Tuning a minibinder against a DUF4065 protein

The starting design is a 63-residue minibinder with three helices, and its target is a DUF4065 domain-containing protein. Every structure and binding outcome here is computed, not measured.

Target sequence: MQSIEIANLFVQRHGNDLYLTNLKLNKLVYYAQAECLRNTGKSLFTDEIEAWDYGPVEPMVYYAFSSHGSGRILEPYSPFPSLQPKIAGDETTREIVDKVAKQYGSFSAFDLVNFSHRNGSAWKLAYSGEHGVKITEQMIVDSSDGIVKPCESRKIARGIKTAEKNFPNAFRLLKDS

Starting binder: SRRRRQIELPPDIDEMLQFAVNRWVAQGGPGGRRSIAEVFAEIEREFARMSPEELRRRLREVA

Predicted starting complex, target first:
């Protein structure tokens, strides 16, 4: 299955309930792959995942939604306006996507990035300071991804601190308004 | 989802991160000459010159 079919399923099923940006959607797609590997021993999609500075990314999904800029994604991606989006349709895939949305979807993009960088993650095993390094299925299996889940009470404060550190003026302006 | 609304994690934070990552990628990303930290500093200087309304509008524009 293609990664874009999984991304489109997230958008179709959860795009109105979750505030999906490109990077956040990309993290959810990654954790769906990790979940599937844990539960079935098989990958959900065959597209390659890369280790970027901001965690695991499936580049085809990232570029597909680049037209949304920094804003919210509400519609599945299609390469042409007249073409129906490719959306994963099987029950097992829907169950995985719903589970991942429940477990990860309420976290900010900063929280998910920080979580993906933890000791024992596949990103941490792969990332050597070189960008675009492939995260293989074996690296995911050898990691704690799909086993260790983010803890809402521990991670949210770190995401906020990271946002304040990186964007102090924007954070101040949005907080005051 | 029936998860509690997270008032302390507004969508604007996620949009700020996405805006920065998009610019970094447009400038070559991993293969480019600028670190993501340099891109963040540039964007922060731009944000400092904006009103809150202008900032929200800018973050929601298509790249």
């Amino acid at each position: 299955m293609q990664s874009i079919e999984i991304a489109n399923l997230f958008v179709q099923r959860h795009g109105n309930d979750l505030y999906l940006t490109n990077l956040k959607l990309n993290k959810l797609v990654y954790y769906a792959q990790a979940e599937c590997l844990r539960n079935t021993g098989k990958s959900l999609f065959t597209d390659e995942i890369e280790a970027w500075d901001y965690g695991p990314v499936e580049p085809m999904v990232y570029y597909a939604f680049s037209s949304h800029g920094s804003g919210r994604i509400l519609e599945p991606y299609s390469p042409f306006p007249s073409l129906q989006p490719k959306i994963a349709g099987d029950e097992t895939t829907r169950e995985i996507v719903d589970k991942v949305a429940k477990q990860y979807g309420s976290f900010s993009a900063f929280d998910l990035v920080n979580f993906s960088h933890r000791n024992g993650s596949a990103w941490k095993l792969a990332y050597s300071g070189e960008h675009g390094v492939k995260i293989t299925e074996q690296m995911i299996v050898d990691s704690s991804d799909g086993i260790v889940k983010p803890c809402e009470s521990r991670k949210i404060a770190r995401g906020i601190k990271t946002a304040e550190k990186n964007f102090p003026n924007a954070f101040r302006l949005l907080k005051d308004s | 989802s029936r998860r509690r609304r997270q008032i302390e994690l507004p969508p604007d934070i996620d949009e700020m991160l996405q805006f920065a990552v998009n610019r970094w990628v447009a400038q070559g990303g991993p293969g480019g000459r600028r670190s993501i930290a340099e891109v963040f500093a540039e964007i922060e200087r731009e944000f400092a010159r904006m009103s809150p309304e202008e900032l929200r509008r800018r973050l929601r524009e298509v790249a």

The binder's first helix lies along the target. Its Ile13, Leu17, Val21 and Val25 meet a largely aromatic surface that includes target Trp52, Tyr54, Tyr62 and Phe110, while its Asp14, Gln18 and Asn22 hydrogen-bond to the target's backbone. The second and third helices rest mainly against the target's C-terminal stretch, Asn166 to Ser177.

Each candidate changes the best binder so far, the incumbent, and is compared with it.

Problem: Were the binder to carry Glu15→Arg, how would it fare against the starting design?

Solution: Likely worse. In the first helix, Glu15 touches and hydrogen-bonds to target Tyr19. Arginine reverses the charge and cannot accept that bond, which may matter, but the candidate has no reliable placement on the target to confirm it. Glu15 stays.

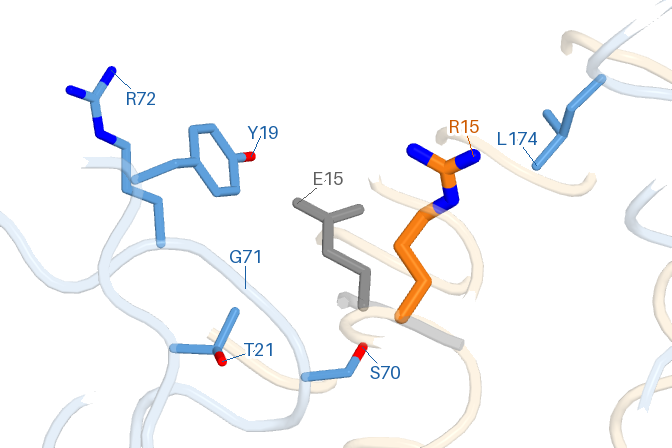
Glu15→Arg overlaid on the earlier pose near target Tyr19, Ser70 and Arg72, with the old side chain gray, the new one orange and target residues blue. Each close-up shows one of several predicted models, with close polar atoms joined by dashes; some don't hold up in repeat predictions, and the text doesn't count them.

Problem: Does Val21→Ile make this a weaker binder?

Solution: Yes, it is predicted to be weaker. Val21, also in the first helix, nestles against target Tyr54 and Tyr62. Isoleucine's extra carbon may crowd those rings, although its position is too uncertain to show a clash.

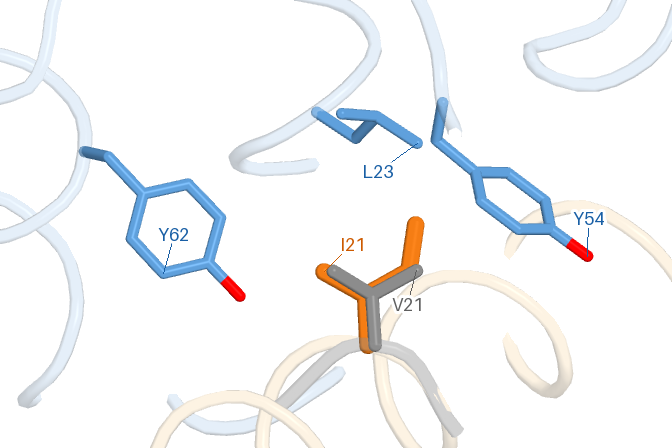
Val21→Ile overlaid on the earlier pose, with target Leu23, Tyr54 and Tyr62.

Problem: What does Phe19→Val do to predicted binding?

Solution: Decline. Phe19 reaches from the first helix to Ser70 in a target loop. Valine is shorter and less comfortable in a helix, and either could hurt. Without a dependable model of this complex, both remain guesses.

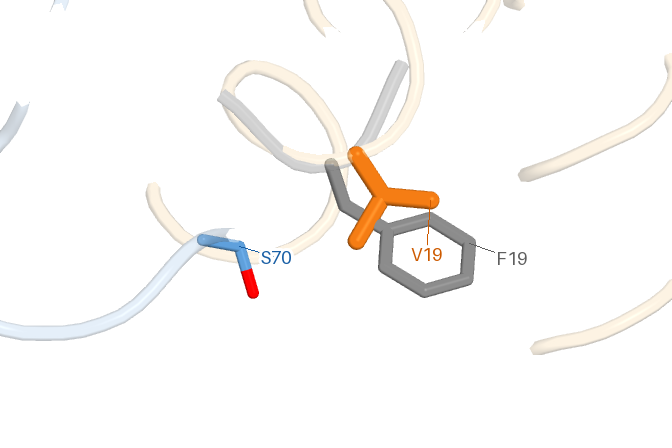
Phe19→Val overlaid on the earlier pose, with target Ser70.

Problem: Is Glu44→Gly an improvement over the incumbent?

Solution: No, it is a predicted step backward. From the second helix, Glu44 lies against target Phe167, Pro168 and Asn169, hydrogen-bonding to the Asn169 side chain and the backbone of Asn169 and Ala170. A target helix begins here, and a carboxylate suits the exposed backbone NH groups of a first turn. The candidate's placement is uncertain, but glycine has no side chain to cap that helix.

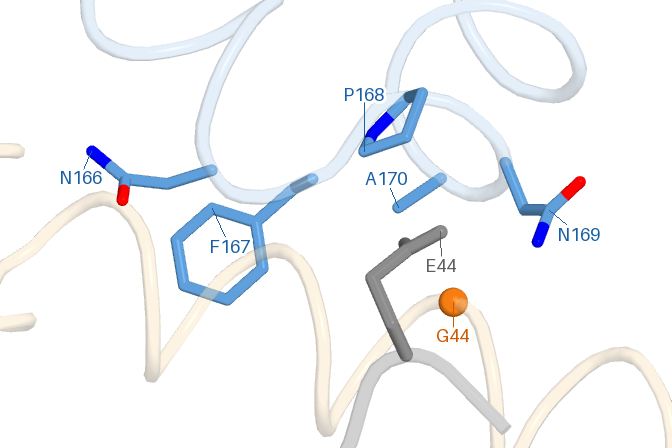
Glu44→Gly overlaid on the earlier pose, with target Asn166 through Ala170.

Problem: How would a binder carrying Pro11→Glu compare with the incumbent?

Solution: Likely worse. Pro11, in the first helix, leans on target Tyr19. The glutamate candidate cannot be placed with confidence, so contacts do not explain the decline. The starting design remains the incumbent.

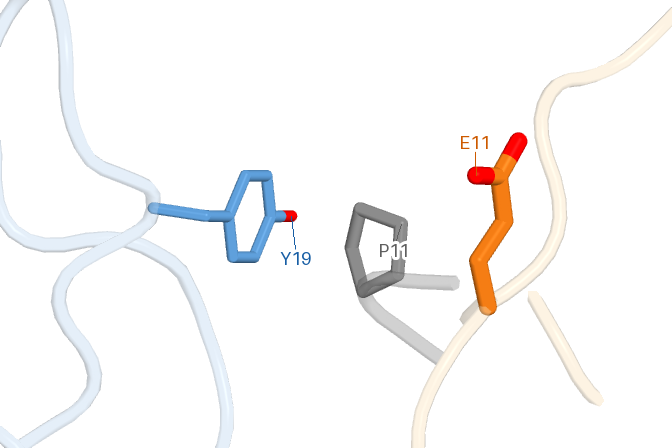
Pro11→Glu overlaid on the earlier pose, with target Tyr19.

Problem: Does Pro11→Arg weaken binding?

Solution: No, predicted binding is stronger, and Arg11 is carried forward. Like proline, it rests on target Tyr19. Elsewhere, binder Arg5 reaches target Ser177, and binder Leu9 trades target Ile160 for Phe171 and Leu174. Since glutamate fared worse, removing a helix-straining proline cannot be the whole story. Arginine's length or positive charge may suit the tyrosine ring.

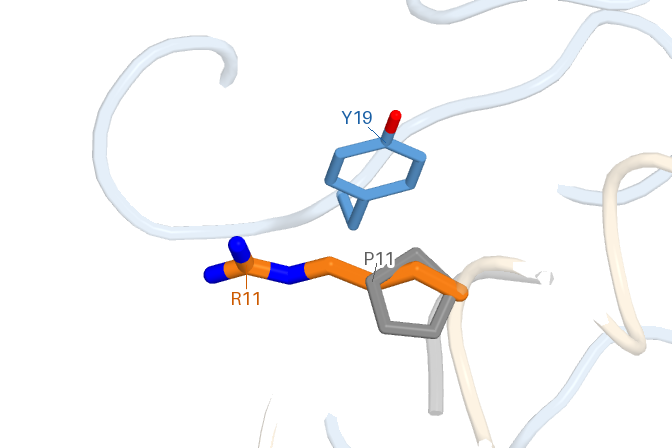
Pro11→Arg beside target Tyr19.

Problem: What verdict describes the predicted effect of Glu44→Leu?

Solution: Decline, and a large one. The incumbent's Glu44 hydrogen-bonds to both the backbone and side chain of target Asn169. Leucine offers bulk but can make neither bond. No trustworthy arrangement emerges, yet together with glycine this suggests that the site needs polar chemistry.

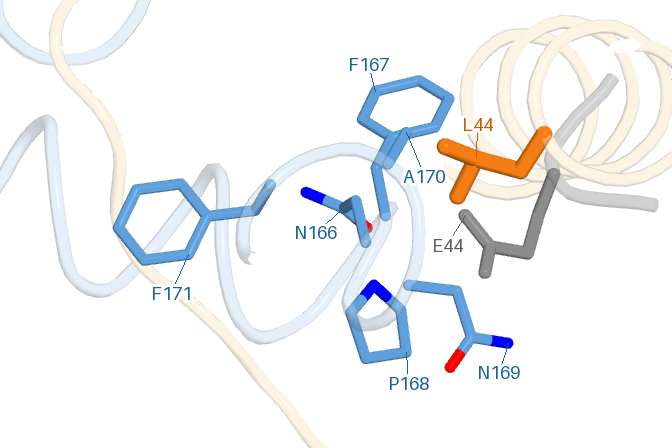
Glu44→Leu overlaid on the earlier pose, with target Asn166 through Phe171.

Problem: Does Gly31→Arg improve on the incumbent?

Solution: Yes, it is a predicted improvement, and it is kept. Gly31, in the loop after the first helix, only grazes target His131. Arginine extends to form a salt bridge with target Glu50, a plausible source of the gain, even as binder Arg5 leaves target Ser177.

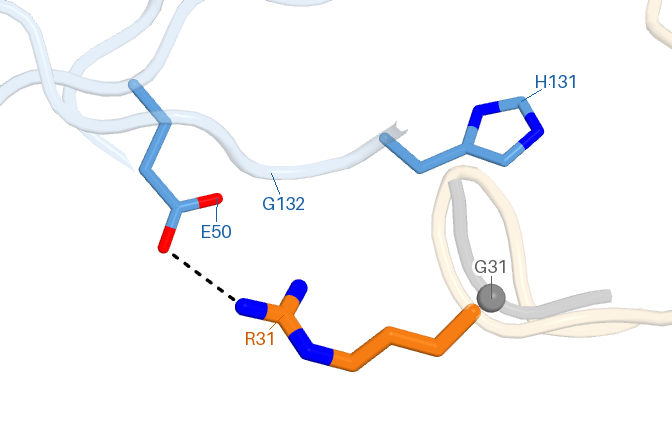
Gly31→Arg with target Glu50, His131 and Gly132.

Problem: Were the binder to carry Pro10→Val, how would it fare?

Solution: Likely better, making this the new incumbent. Pro10 has no consistent target partner, whereas valine touches target Ser108. Binder Asp14 gains a salt bridge to target Lys24 and binder Leu55 meets target Leu173, while binder Phe19 slips from target Ser70. Replacing proline may also let the first helix settle more favorably.

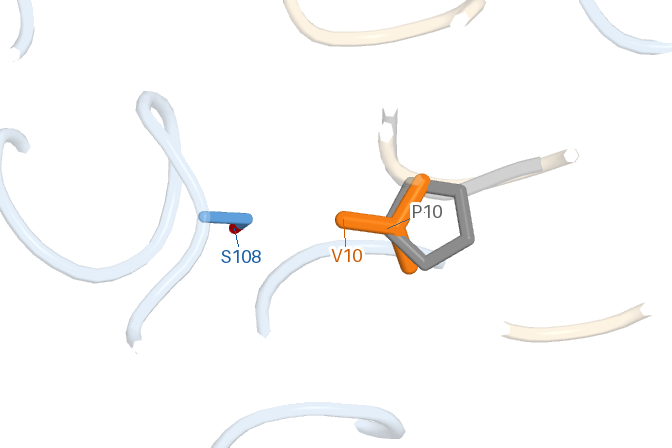
Pro10→Val beside target Ser108.

Problem: Does Phe19→Leu make the binder weaker?

Solution: Yes, the prediction is weaker. Both side chains merely brush target Ser70, so the local contacts explain little. The losses appear elsewhere: binder Asp14 gives up its salt bridge to target Lys24, and binder Glu15 and Leu55 part from target Gly71 and Leu173, respectively.

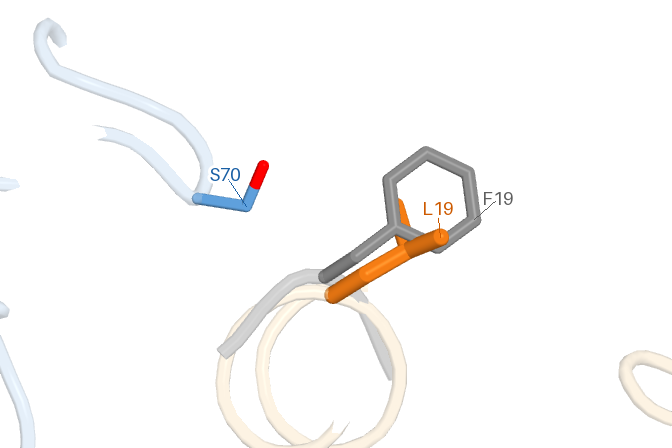
Phe19→Leu beside target Ser70.

Problem: What is the predicted result of pairing Ala37→Pro with Glu44→Asp?

Solution: Improvement, and both second-helix changes are carried forward. Position 37 makes no lasting target contact before or after. Asp44 keeps glutamate's packing and its bonds to the backbone of target Asn169 and Ala170, and adds one to the Asn169 side chain. Elsewhere, contacts shuffle: binder Gln6 and Ile13 gain target Ile160, for example, while binder Val10 loses target Ser108. The shorter acid may cap the target helix more neatly, but neither change can be credited alone.

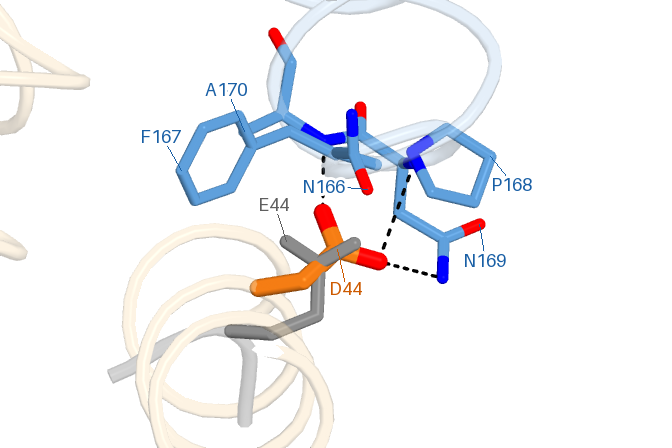
Glu44→Asp with target Asn166 through Ala170.

Problem: Is Phe19→Arg an improvement over the incumbent?

Solution: Yes, modelled binding improves, and Arg19 stays. In this incumbent Phe19 touches target Ser70; arginine keeps that contact and adds a hydrogen bond. Binder Arg5 also gains hydrogen bonds to target Ser177 and the Leu174 backbone, though some packing early in the first helix is lost. A long hydrogen-bond donor seems to suit this serine in a way phenylalanine, valine and leucine cannot.

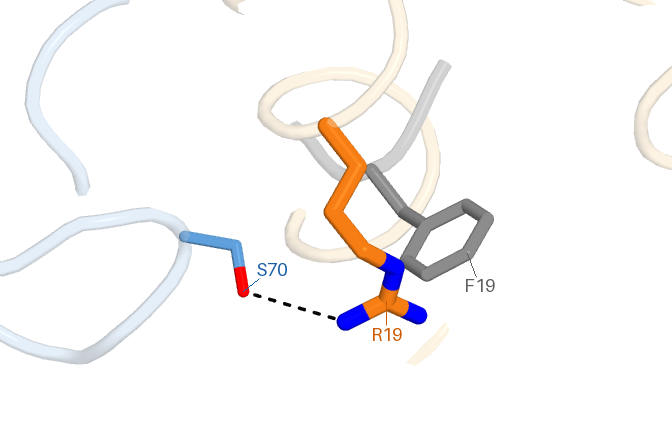
Phe19→Arg beside target Ser70.

Problem: How would the binder fare with Leu9→Met?

Solution: Likely worse. Leu9, in the first helix, fits against target Ala170, Phe171 and Leu174. Methionine misses Leu174, and binder Arg5 loses its hydrogen bonds to the target's C-terminal end. New bonds from binder Arg2 and Gln6 apparently do not compensate. Branched leucine may fill this hydrophobic patch better.

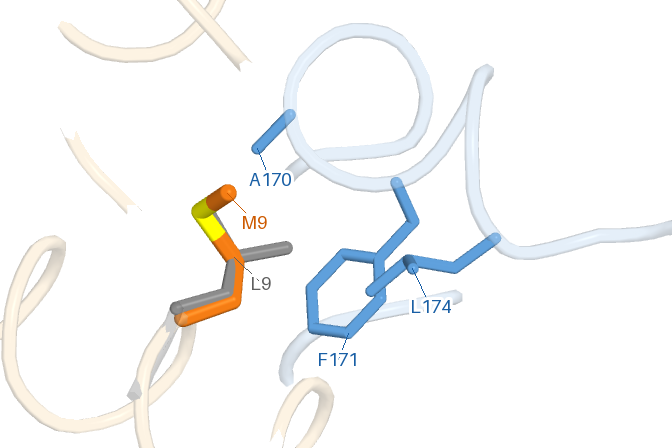
Leu9→Met with target Ala170, Phe171 and Leu174.

Problem: Does Arg56→Thr weaken binding?

Solution: No, predicted binding is about the same, so the incumbent stands. Arg56, in the third helix, rests against target Ser177, which threonine hardly reaches. That contact with the target's last residue seems to contribute little.

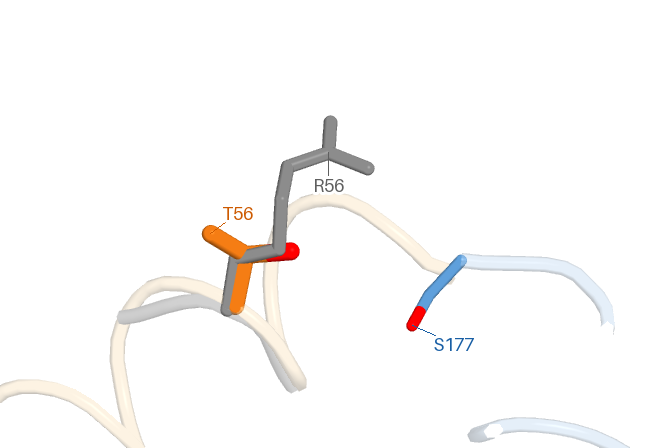
Arg56→Thr beside target Ser177.

Problem: What effect is expected from Glu15→Lys together with Ala20→Met?

Solution: None, or nearly so, and neither is kept. Lys15 still touches target Ser70 but loses glutamate's hydrogen bond to target Tyr19. Farther along the first helix, position 20 only skims target Tyr54 with either side chain. The bond may be dispensable, or the changes may offset each other. Given the earlier decline with arginine, position 15 cannot be assumed to accept anything.

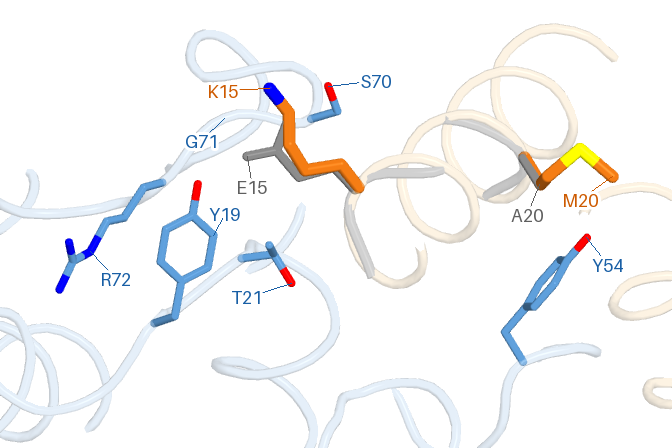
Glu15→Lys and Ala20→Met with target residues including Tyr19, Tyr54 and Ser70.

Problem: Does Asp44→Ser improve on the incumbent?

Solution: No, it is predicted to be a large step backward. Asp44 hydrogen-bonds to the side chain of target Asn169 and the backbone of Asn169 and Ala170. Where the serine candidate sits is unresolved, but a short, neutral hydroxyl seems a poor substitute for a carboxylate. Polarity alone is apparently not enough.

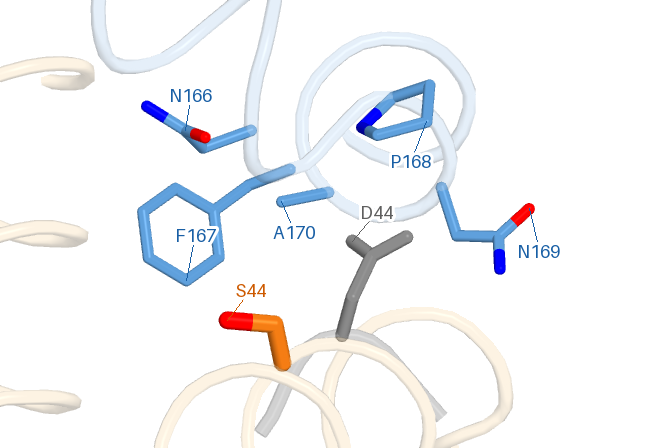
Asp44→Ser overlaid on the earlier pose, with target Asn166 through Ala170.

Problem: Were the binder to carry Leu55→Gly, how would it compare?

Solution: Likely far worse. Leu55, in the third helix, presses against target Leu173 and Leu174, while glycine scarcely meets Leu173. Binder Arg5 also loses its hydrogen bonds to the target, and binder Arg31 leaves target Tyr127. Glycine removes hydrophobic surface and may loosen the helix, which probably outweighs new contacts from binder Glu15 and Pro30.

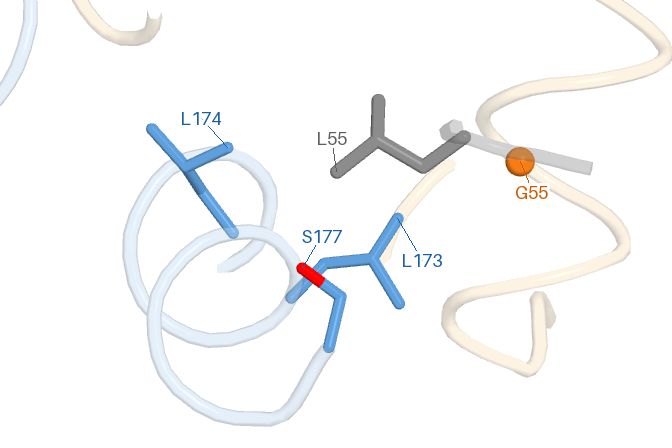
Leu55→Gly with target Leu173, Leu174 and Ser177.

Problem: Does Trp24→Tyr make this a weaker binder?

Solution: Yes, it is expected to be weaker. Trp24, late in the first helix, lies against target Trp52, Asp53 and Tyr54. Tyrosine keeps these partners and adds hydrogen bonds to target His131 and the Asp53 backbone. In the neighboring binder loop, however, Arg31 loses target Tyr127, and the Gly32 backbone loses its bonds to target Asp53 and Tyr127. The larger tryptophan may hold that loop in place.

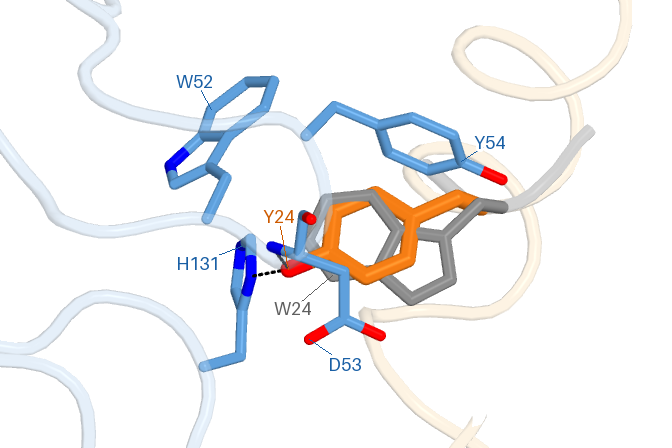
Trp24→Tyr with target Trp52, Asp53, Tyr54 and His131.

The best design overall carries Pro10→Val, Pro11→Arg, Phe19→Arg, Gly31→Arg, Ala37→Pro and Glu44→Asp. It is predicted to bind far better than the start, and its interface is modelled with confidence.

Final binder: SRRRRQIELVRDIDEMLQRAVNRWVAQGGPRGRRSIPEVFAEIDREFARMSPEELRRRLREVA

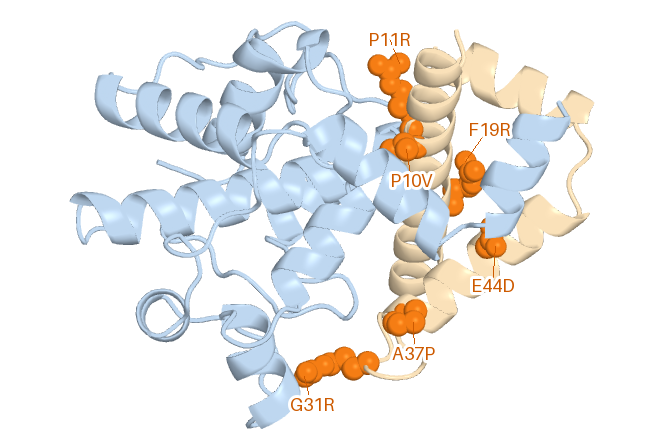
The whole final complex, with the target pale blue, the binder pale orange and side chains that differ from the start as orange spheres.

What does this target want? The predictions most clearly favor an acid at binder position 44, bonding to the start of the target helix at Asn169 and Ala170. They also favor well-fitted hydrophobic side chains: binder Leu9 and Leu55 around target Leu174, and binder Val21 and Trp24 against target Tyr54. Binder Asp14, Leu17, Gln18 and Phe40 sit in the interface too, though no candidate tests them.

Around that core, the predictions favor valine at binder position 10 and arginine at 11, 19 and 31. Some of their partners shift: in the final model, Val10 meets target Phe110 and Ile160, and Arg31 engages target Tyr127 and the Gly132 backbone instead of Glu50. The predictions argue against neutral replacements at 44, glycine at 55, glutamate at 11, arginine at 15 and smaller hydrophobic residues at 19. Even mild-looking swaps, to methionine at 9, isoleucine at 21 or tyrosine at 24, are expected to cost binding.